Designing a minibinder against a Desulfurococcaceae archaeon 5'-deoxynucleotidase

Target sequence: MLEVKYELAMRVKNIARAGWMMRGVPPSESETVAAHSYEVAVLALILGGKLRVSGFPVDVEKVLKLALLHDIAESITGDIVKAIKERIPDTVTIELEALRELGMEEYAGLLEELGSGRSVEAYLVEVCDNLATLLQAIRYVNRGYTQVLELAESVRRRLEMLLRSGPLPEEALAILRRTVSDLLVSGEV

Starting binder: SDDEEERHERFIKRVDRIQELRRELDELAYELFQAGNDDEELEEEIDEVIDEIVEVLEEIKDNR

Modelled complex:
């Protein structure tokens, strides 16, 4: 039973994230859910570390759980794209059932918190999720997949909004904005 | 129990089906892009695949 649940969860290593191929990224080059989640976790450690060094508490264990597991239900459901969401109004119930089948129901409350943005850690992971997507979009544009630019611009606007008004003092938000800006400089075209 | 094993086997079959359908959807989306996003036959195929994905996801939601 554990072996079966573990192998189901690890299918995220081979599941492509939606959205890239409709913008011209070949299937063979499409980012996997696992690769995305790894980058989100690394970014969350970097941004969280900057905050902690400046005296703003961040629960590192919580941020890592959120980052690593935020898309784990996709091992069962696949990436639930907009066209699918429009036809199924209650995707939350499906995602909760997926977590139960993976033996990860104990994380369901933590993952539901991510959507609400009620904690510094959930907010930070949402910032990093958008930043990871933007960085990957920039990499695709630099490879010549220029139709990805539309997605990159949309995600950049979302990221800017998140960095303007998070559940943190302005000093902390300024630290995050500078760190994000530094990471984006090498990817700008 | 035998009932739990049968439910689990149905669940695995549904997950395998979702994975097959998602791969097909991704390939069709790329083919549509290559066709300039203007191919009614590919759009119809994509819609049919999406409908089947929705059906399987509803089965997962109901845990049948």
């Amino acid at each position: 039973m554990l072996e079966v649940k573990y192998e189901l969860a690890m299918r995220v290593k081979n599941i492509a994230r939606a959205g890239w191929m409709m913008r011209g990224v070949p299937p063979s080059e499409s980012e996997t859910v696992a690769a995305h989640s790894y980058e989100v976790a690394v970014l969350a450690l970097i941004l969280g570390g900057k905050l902690r060094v400046s005296g703003f508490p961040v629960d590192v264990e919580k941020v890592l759980k959120l980052a690593l597991l935020h898309d784990i239900a996709e091992s069962i459901t696949g990436d639930i794209v907009k066209a699918i969401k429009e036809r199924i109004p209650d995707t939350v119930t499906i995602e909760l059932e997926a977590l139960r089948e993976l033996g990860m129901e104990e994380y369901a409350g933590l993952l539901e918190e991510l959507g609400s943005g009620r904690s510094v850690e959930a907010y930070l992971v949402e910032v990093c999720d958008n930043l990871a997507t933007l960085l990957q979009a920039i990499r695709y544009v630099n490879r010549g997949y220029t139709q990805v630019l539309e997605l990159a611009e949309s995600v950049r606007r979302r990221l800017e909004m998140l960095l303007r008004s998070g559940p943190l003092p302005e000093e902390a938000l300024a630290i995050l904005r500078r760190t994000v800006s530094d990471l984006l400089v090498s990817g700008e075209v | 129990s035998d009932d739990e094993e049968e439910r689990h086997e149905r669940f695995i079959k549904r997950v395998d089906r979702i994975q097959e359908l998602r791969r097909e959807l991704d390939e069709l989306a790329y083919e549509l892009f290559q066709a300039g996003n203007d191919d009614e036959e590919l759009e119809e195929e994509i819609d049919e695949v999406i409908d089947e994905i929705v059906e399987v996801l509803e089965e997962i939601k109901d845990n049948r």

All structures and outcomes here are computed predictions, not measurements.

Is binding predicted to be tighter or looser after Y30L?

Result: Much looser. The binder's Tyr30 lies against the target's Met21 and its loop from Gly24 to Pro27. Leucine reaches only Gly24, so the broad ring seems necessary to cover this surface.

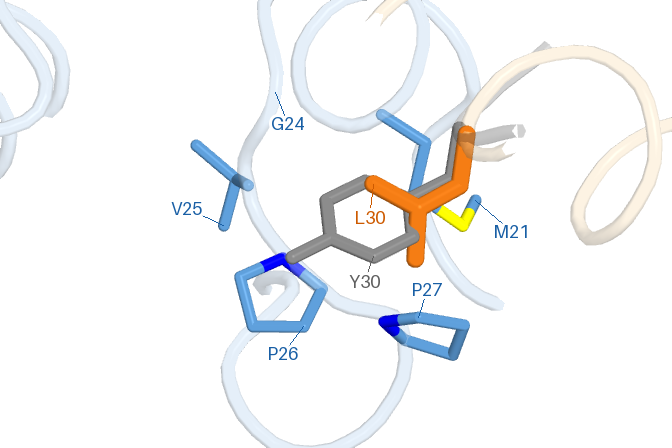
Y30L beside target Met21 and Gly24 to Pro27, with the old side chain gray, the new one orange and target residues blue. The close-ups each come from a single predicted structure, whose polar contacts are dashed; some don't hold up in repeat predictions, and the text doesn't count them.

Does D16V give better predicted affinity than the starting design?

Result: No, poorer. Binder Asp16 forms a salt bridge with target Arg11, which uncharged valine only grazes. Binder Asp47 and Ile50 also lose contact with target Arg87.

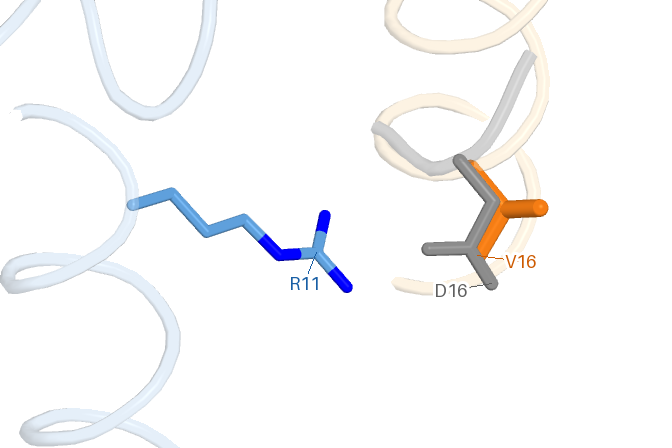
D16V beside target Arg11.

Would the binder be expected to bind better or worse after D26V/Y30F?

Result: Worse. Valine keeps Asp26's contact with target Met21, but phenylalanine holds only Gly24 and Pro26 of tyrosine's patch. The smaller footprint may be responsible, though neither substitution is tested alone.

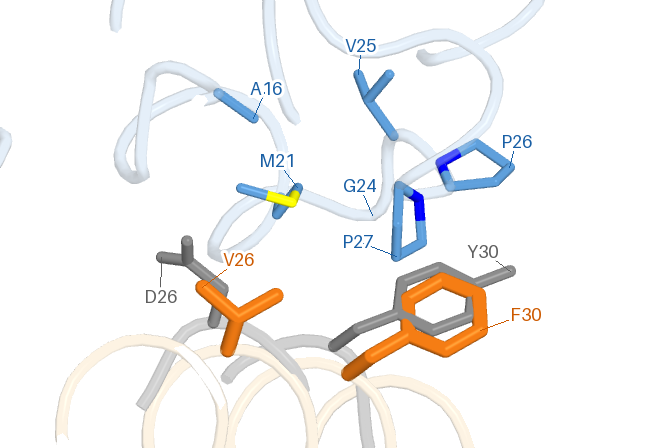
D26V/Y30F with target Ala16, Met21 and Gly24 to Pro27.

Does the I18N variant retain less predicted affinity than the starting design?

Result: No, it holds more, and I18N is carried forward. Binder Ile18 simply rests against target Thr77, whereas asparagine hydrogen-bonds to the backbone of Ile76 and Thr77. Binder Arg22 also gains a bond to the Thr77 backbone and touches Gly78. The backbone at this helix end appears to want polar partners.

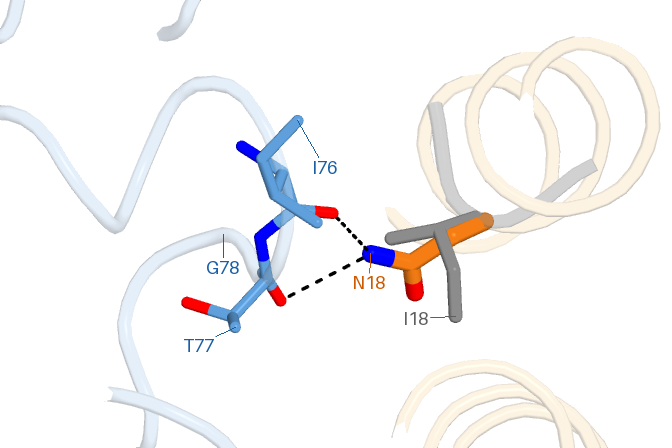
I18N with target Ile76, Thr77 and Gly78.

Tighter or looser modelled binding after F11L/I60Y?

Result: Looser. Binder Phe11 touches target Ile76 and Glu101, and leucine trades Ile76 for Leu8. Tyrosine keeps Ile60's contact with Ile76 and adds a hydrogen bond to its backbone, while binder Asn63 loses its bond to target Glu97. The separate effects are unknown.

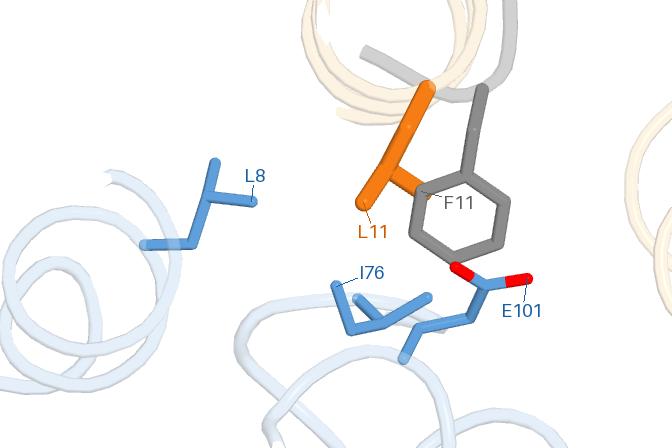
F11L with target Leu8, Ile76 and Glu101.

Does L57K improve predicted affinity over the best design so far?

Result: No, it is far poorer. Binder Leu57 nestles among target Thr77, Ile88 and Ile94. Lysine bonds to the Thr77 backbone and touches Ile84 and Ile88, but leaves Ile94. Binder Arg22 loses its hold on Thr77 and Gly78, and Asp47 its salt bridge to target Arg87. Placing a charge among isoleucines is probably costly.

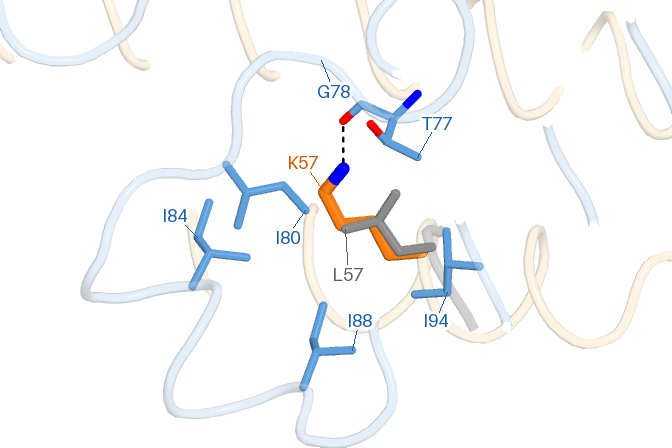
L57K with target Thr77, Gly78, Ile80, Ile84, Ile88 and Ile94.

Should the binder bind better or worse after R22H?

Result: Better, by prediction, and R22H joins I18N. Binder Arg22 hydrogen-bonds to the backbone of target Thr77 and Asp79 and touches Gly78. Histidine keeps all but the Asp79 bond, and binder Leu57 gains contact with target Ile80. A compact ring may fit this loop better than a long, charged chain.

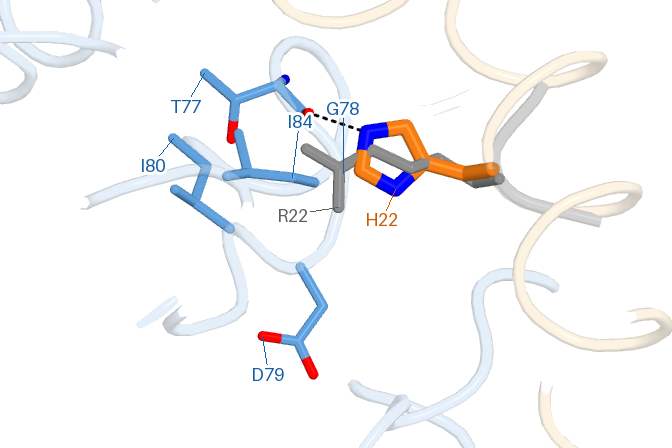
R22H with target Thr77 to Ile80 and Ile84.

Is the I12L variant predicted to retain less affinity than the best design so far?

Result: No, about the same, and Ile12 stays. Either side chain leans on target Leu8, suggesting that this hydrophobic contact tolerates both shapes.

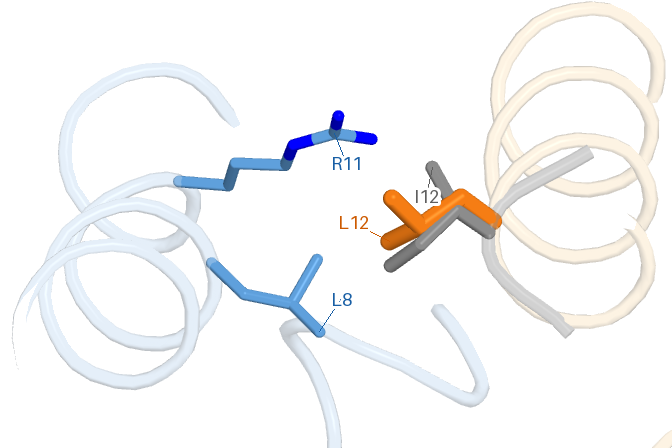
I12L with target Leu8 and Arg11.

Is binding expected to tighten or loosen after H8L?

Result: Neither, really, so it is not kept. Like the binder's His8, leucine touches target Met1 and Val4. Binder Asp47 gains a backbone hydrogen bond with target Arg87, without evident benefit.

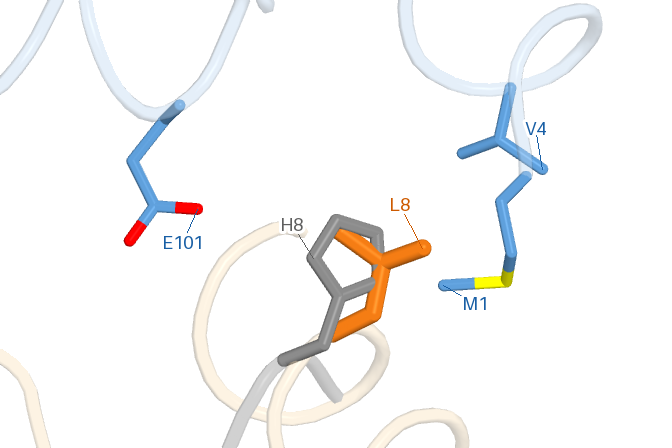
H8L with target Met1, Val4 and Glu101.

Does F11S give better computed affinity than the best design so far?

Result: No, poorer. Serine hydrogen-bonds to target Glu101, and binder Arg14 gains a salt bridge there, but Phe11's contact with target Ile76 disappears. Binder Asn63 also lets go of target Glu97. The new polar bonds apparently cannot replace the ring's cover of Ile76, which leucine also gives up.

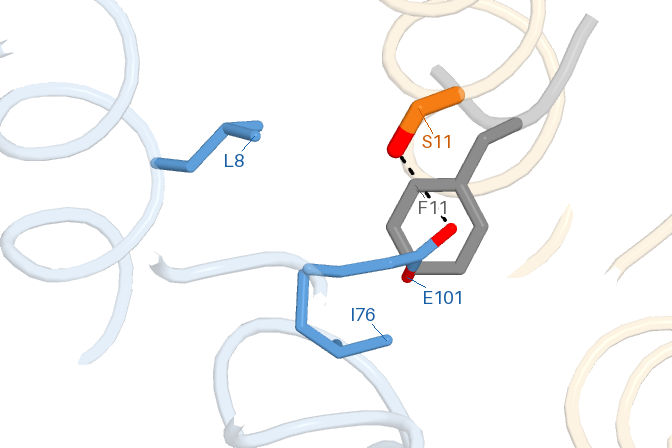
F11S with target Leu8, Ile76 and Glu101.

Would predicted binding be better or worse after V15I?

Result: Worse. Both valine and isoleucine touch target Ile76, so the contacts do not explain the loss. There may be little room for the extra carbon.

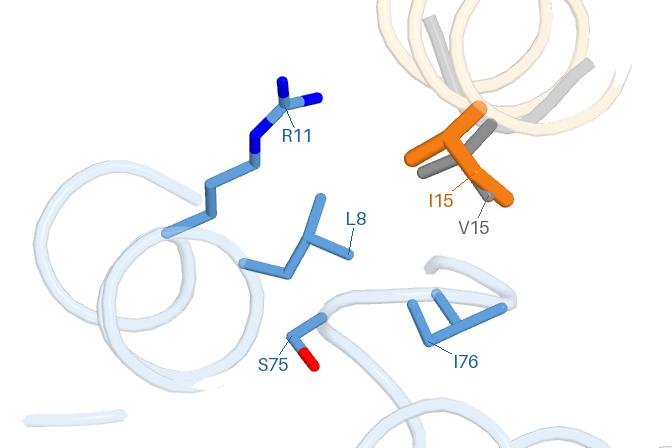
V15I with target Leu8, Arg11, Ser75 and Ile76.

Does the L57N variant retain less modelled affinity than the best design so far?

Result: Yes, it retains less. Binder Leu57 now touches target Thr77, Ile80, Ile88 and Ile94, and asparagine keeps only Ile88. Together with the lysine result, this suggests that the pocket needs a nonpolar occupant.

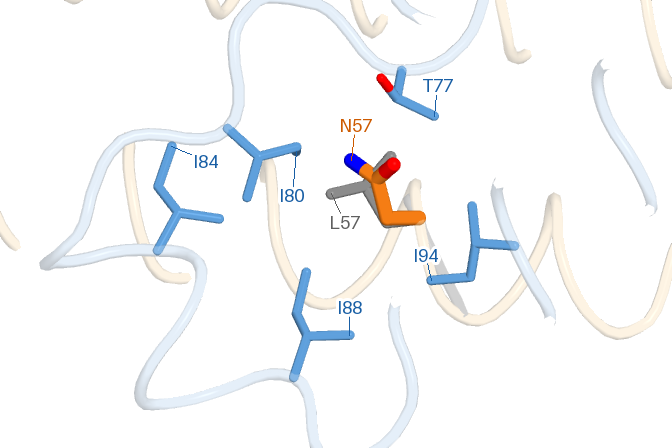
L57N with target Thr77, Ile80, Ile84, Ile88 and Ile94.

Tighter or looser predicted binding after N63L?

Result: Looser. Asn63, in the binder's tail, hydrogen-bonds to target Glu97 and Glu101. Leucine's side chain cannot donate such bonds and finds no lasting contact.

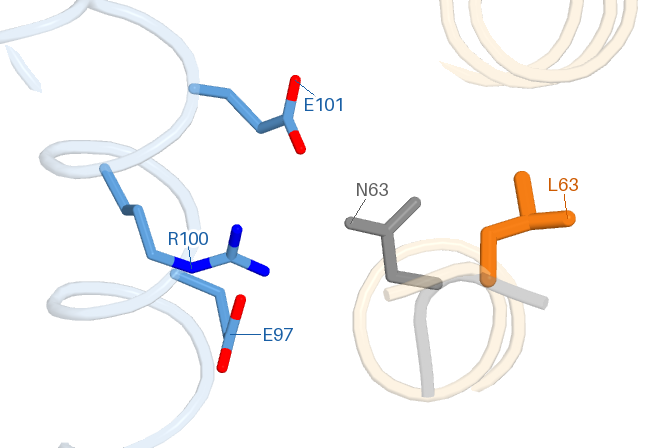
N63L with target Glu97, Arg100 and Glu101.

Is R7D/V54W expected to give better affinity than the best design so far?

Result: No, far poorer. Binder Arg7 forms a salt bridge with target Glu101, while aspartate, sharing the glutamate's charge, makes no stable contact. Binder Val54 touches target Arg87 and Ile88, but tryptophan touches only Ile88. Binder Asn63 also leaves target Glu97. Charge repulsion, excess bulk or both could be responsible.

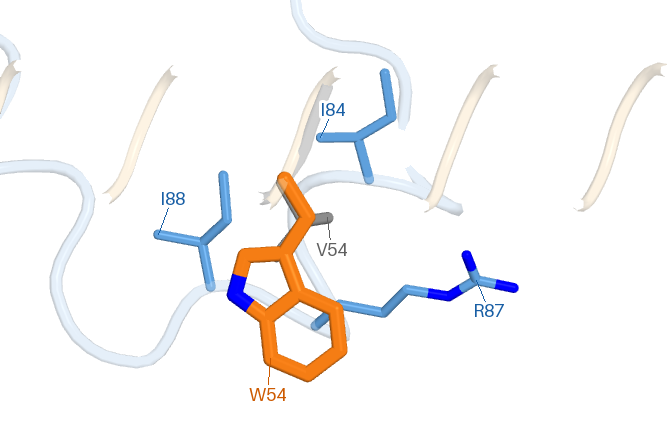
V54W with target Ile84, Arg87 and Ile88.

Would the modelled binder bind better or worse after I53F?

Result: Much worse. Phenylalanine keeps Ile53's contact with target Ile84, but other contacts shift. Binder His22 swaps its backbone bond from target Thr77 to Asp79, Asp47 loses its salt bridge to target Arg87, and Ile50 leaves target Ala83. The larger ring may nudge the binder out of position.

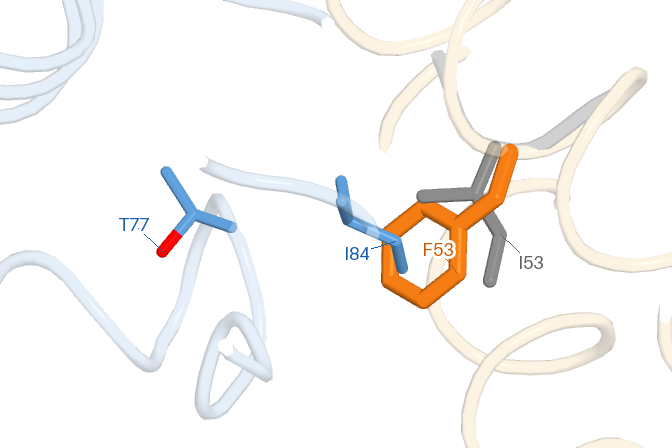
I53F with target Thr77 and Ile84.

Does the H8F/F33A variant retain less predicted affinity than the best design so far?

Result: No, it holds more, and both substitutions are kept. Phe8 preserves His8's contacts with target Met1 and Val4 and adds Lys5. Binder Phe33 lies against target Arg23, Gly24 and Gln147, whereas alanine makes only a backbone hydrogen bond with Gln147. Binder Leu57 loses target Ile80. Wider coverage at position 8 or a closer approach at 33 could help, but neither substitution can be credited alone.

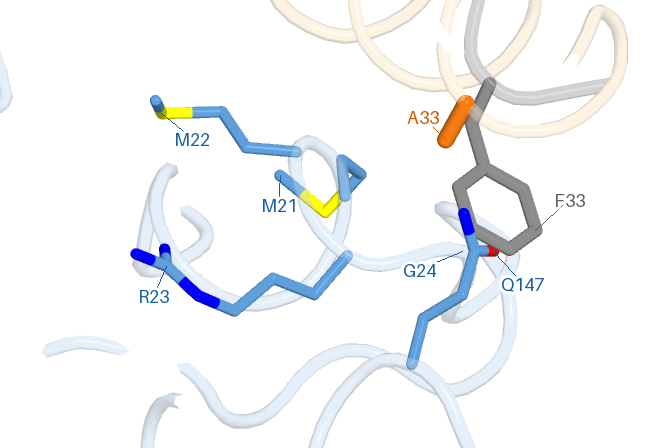
F33A with target Met21 to Gly24 and Gln147.

The best design overall carries H8F/I18N/R22H/F33A. It is predicted to bind far better than the starting design, with a confidently modelled interface.

Final binder: SDDEEERFERFIKRVDRNQELHRELDELAYELAQAGNDDEELEEEIDEVIDEIVEVLEEIKDNR

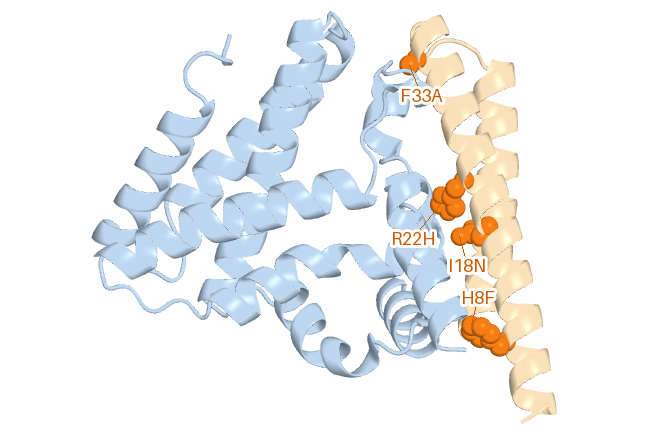
The whole final complex, with the target pale blue, the binder pale orange and side chains that differ from the start as orange spheres.

What does this target want from a binder?

The predictions favor polar partners for the target backbone at Ile76 and Thr77, supplied by binder Asn18 and His22, with well-fitted hydrophobic side chains around them. These are Phe11 and Val15 against target Ile76, Ile53 against Ile84, and Leu57 among Thr77, Ile88 and Ile94. Binder Tyr30 is favored for covering target Met21 and the Gly24 to Pro27 loop.

They also favor complementing the target's charges, with binder Asp16 at Arg11 and Asn63 at Glu97 and Glu101. The best design likewise keeps binder Arg7 opposite Glu101, and Asp47 and Asp51 opposite Arg87. Binder positions 8 and 12 tolerate leucine, and Phe8 with Ala33 is favored as a pair.

The changes to avoid, on these predictions, are shrinking the aromatic residues at 11 and 30, making 57 polar or charged, enlarging 15 or 53, and making 16 or 63 hydrophobic. A new hydrogen bond appears to be a poor trade when it costs a well-seated hydrophobic contact like those at 11 and 57.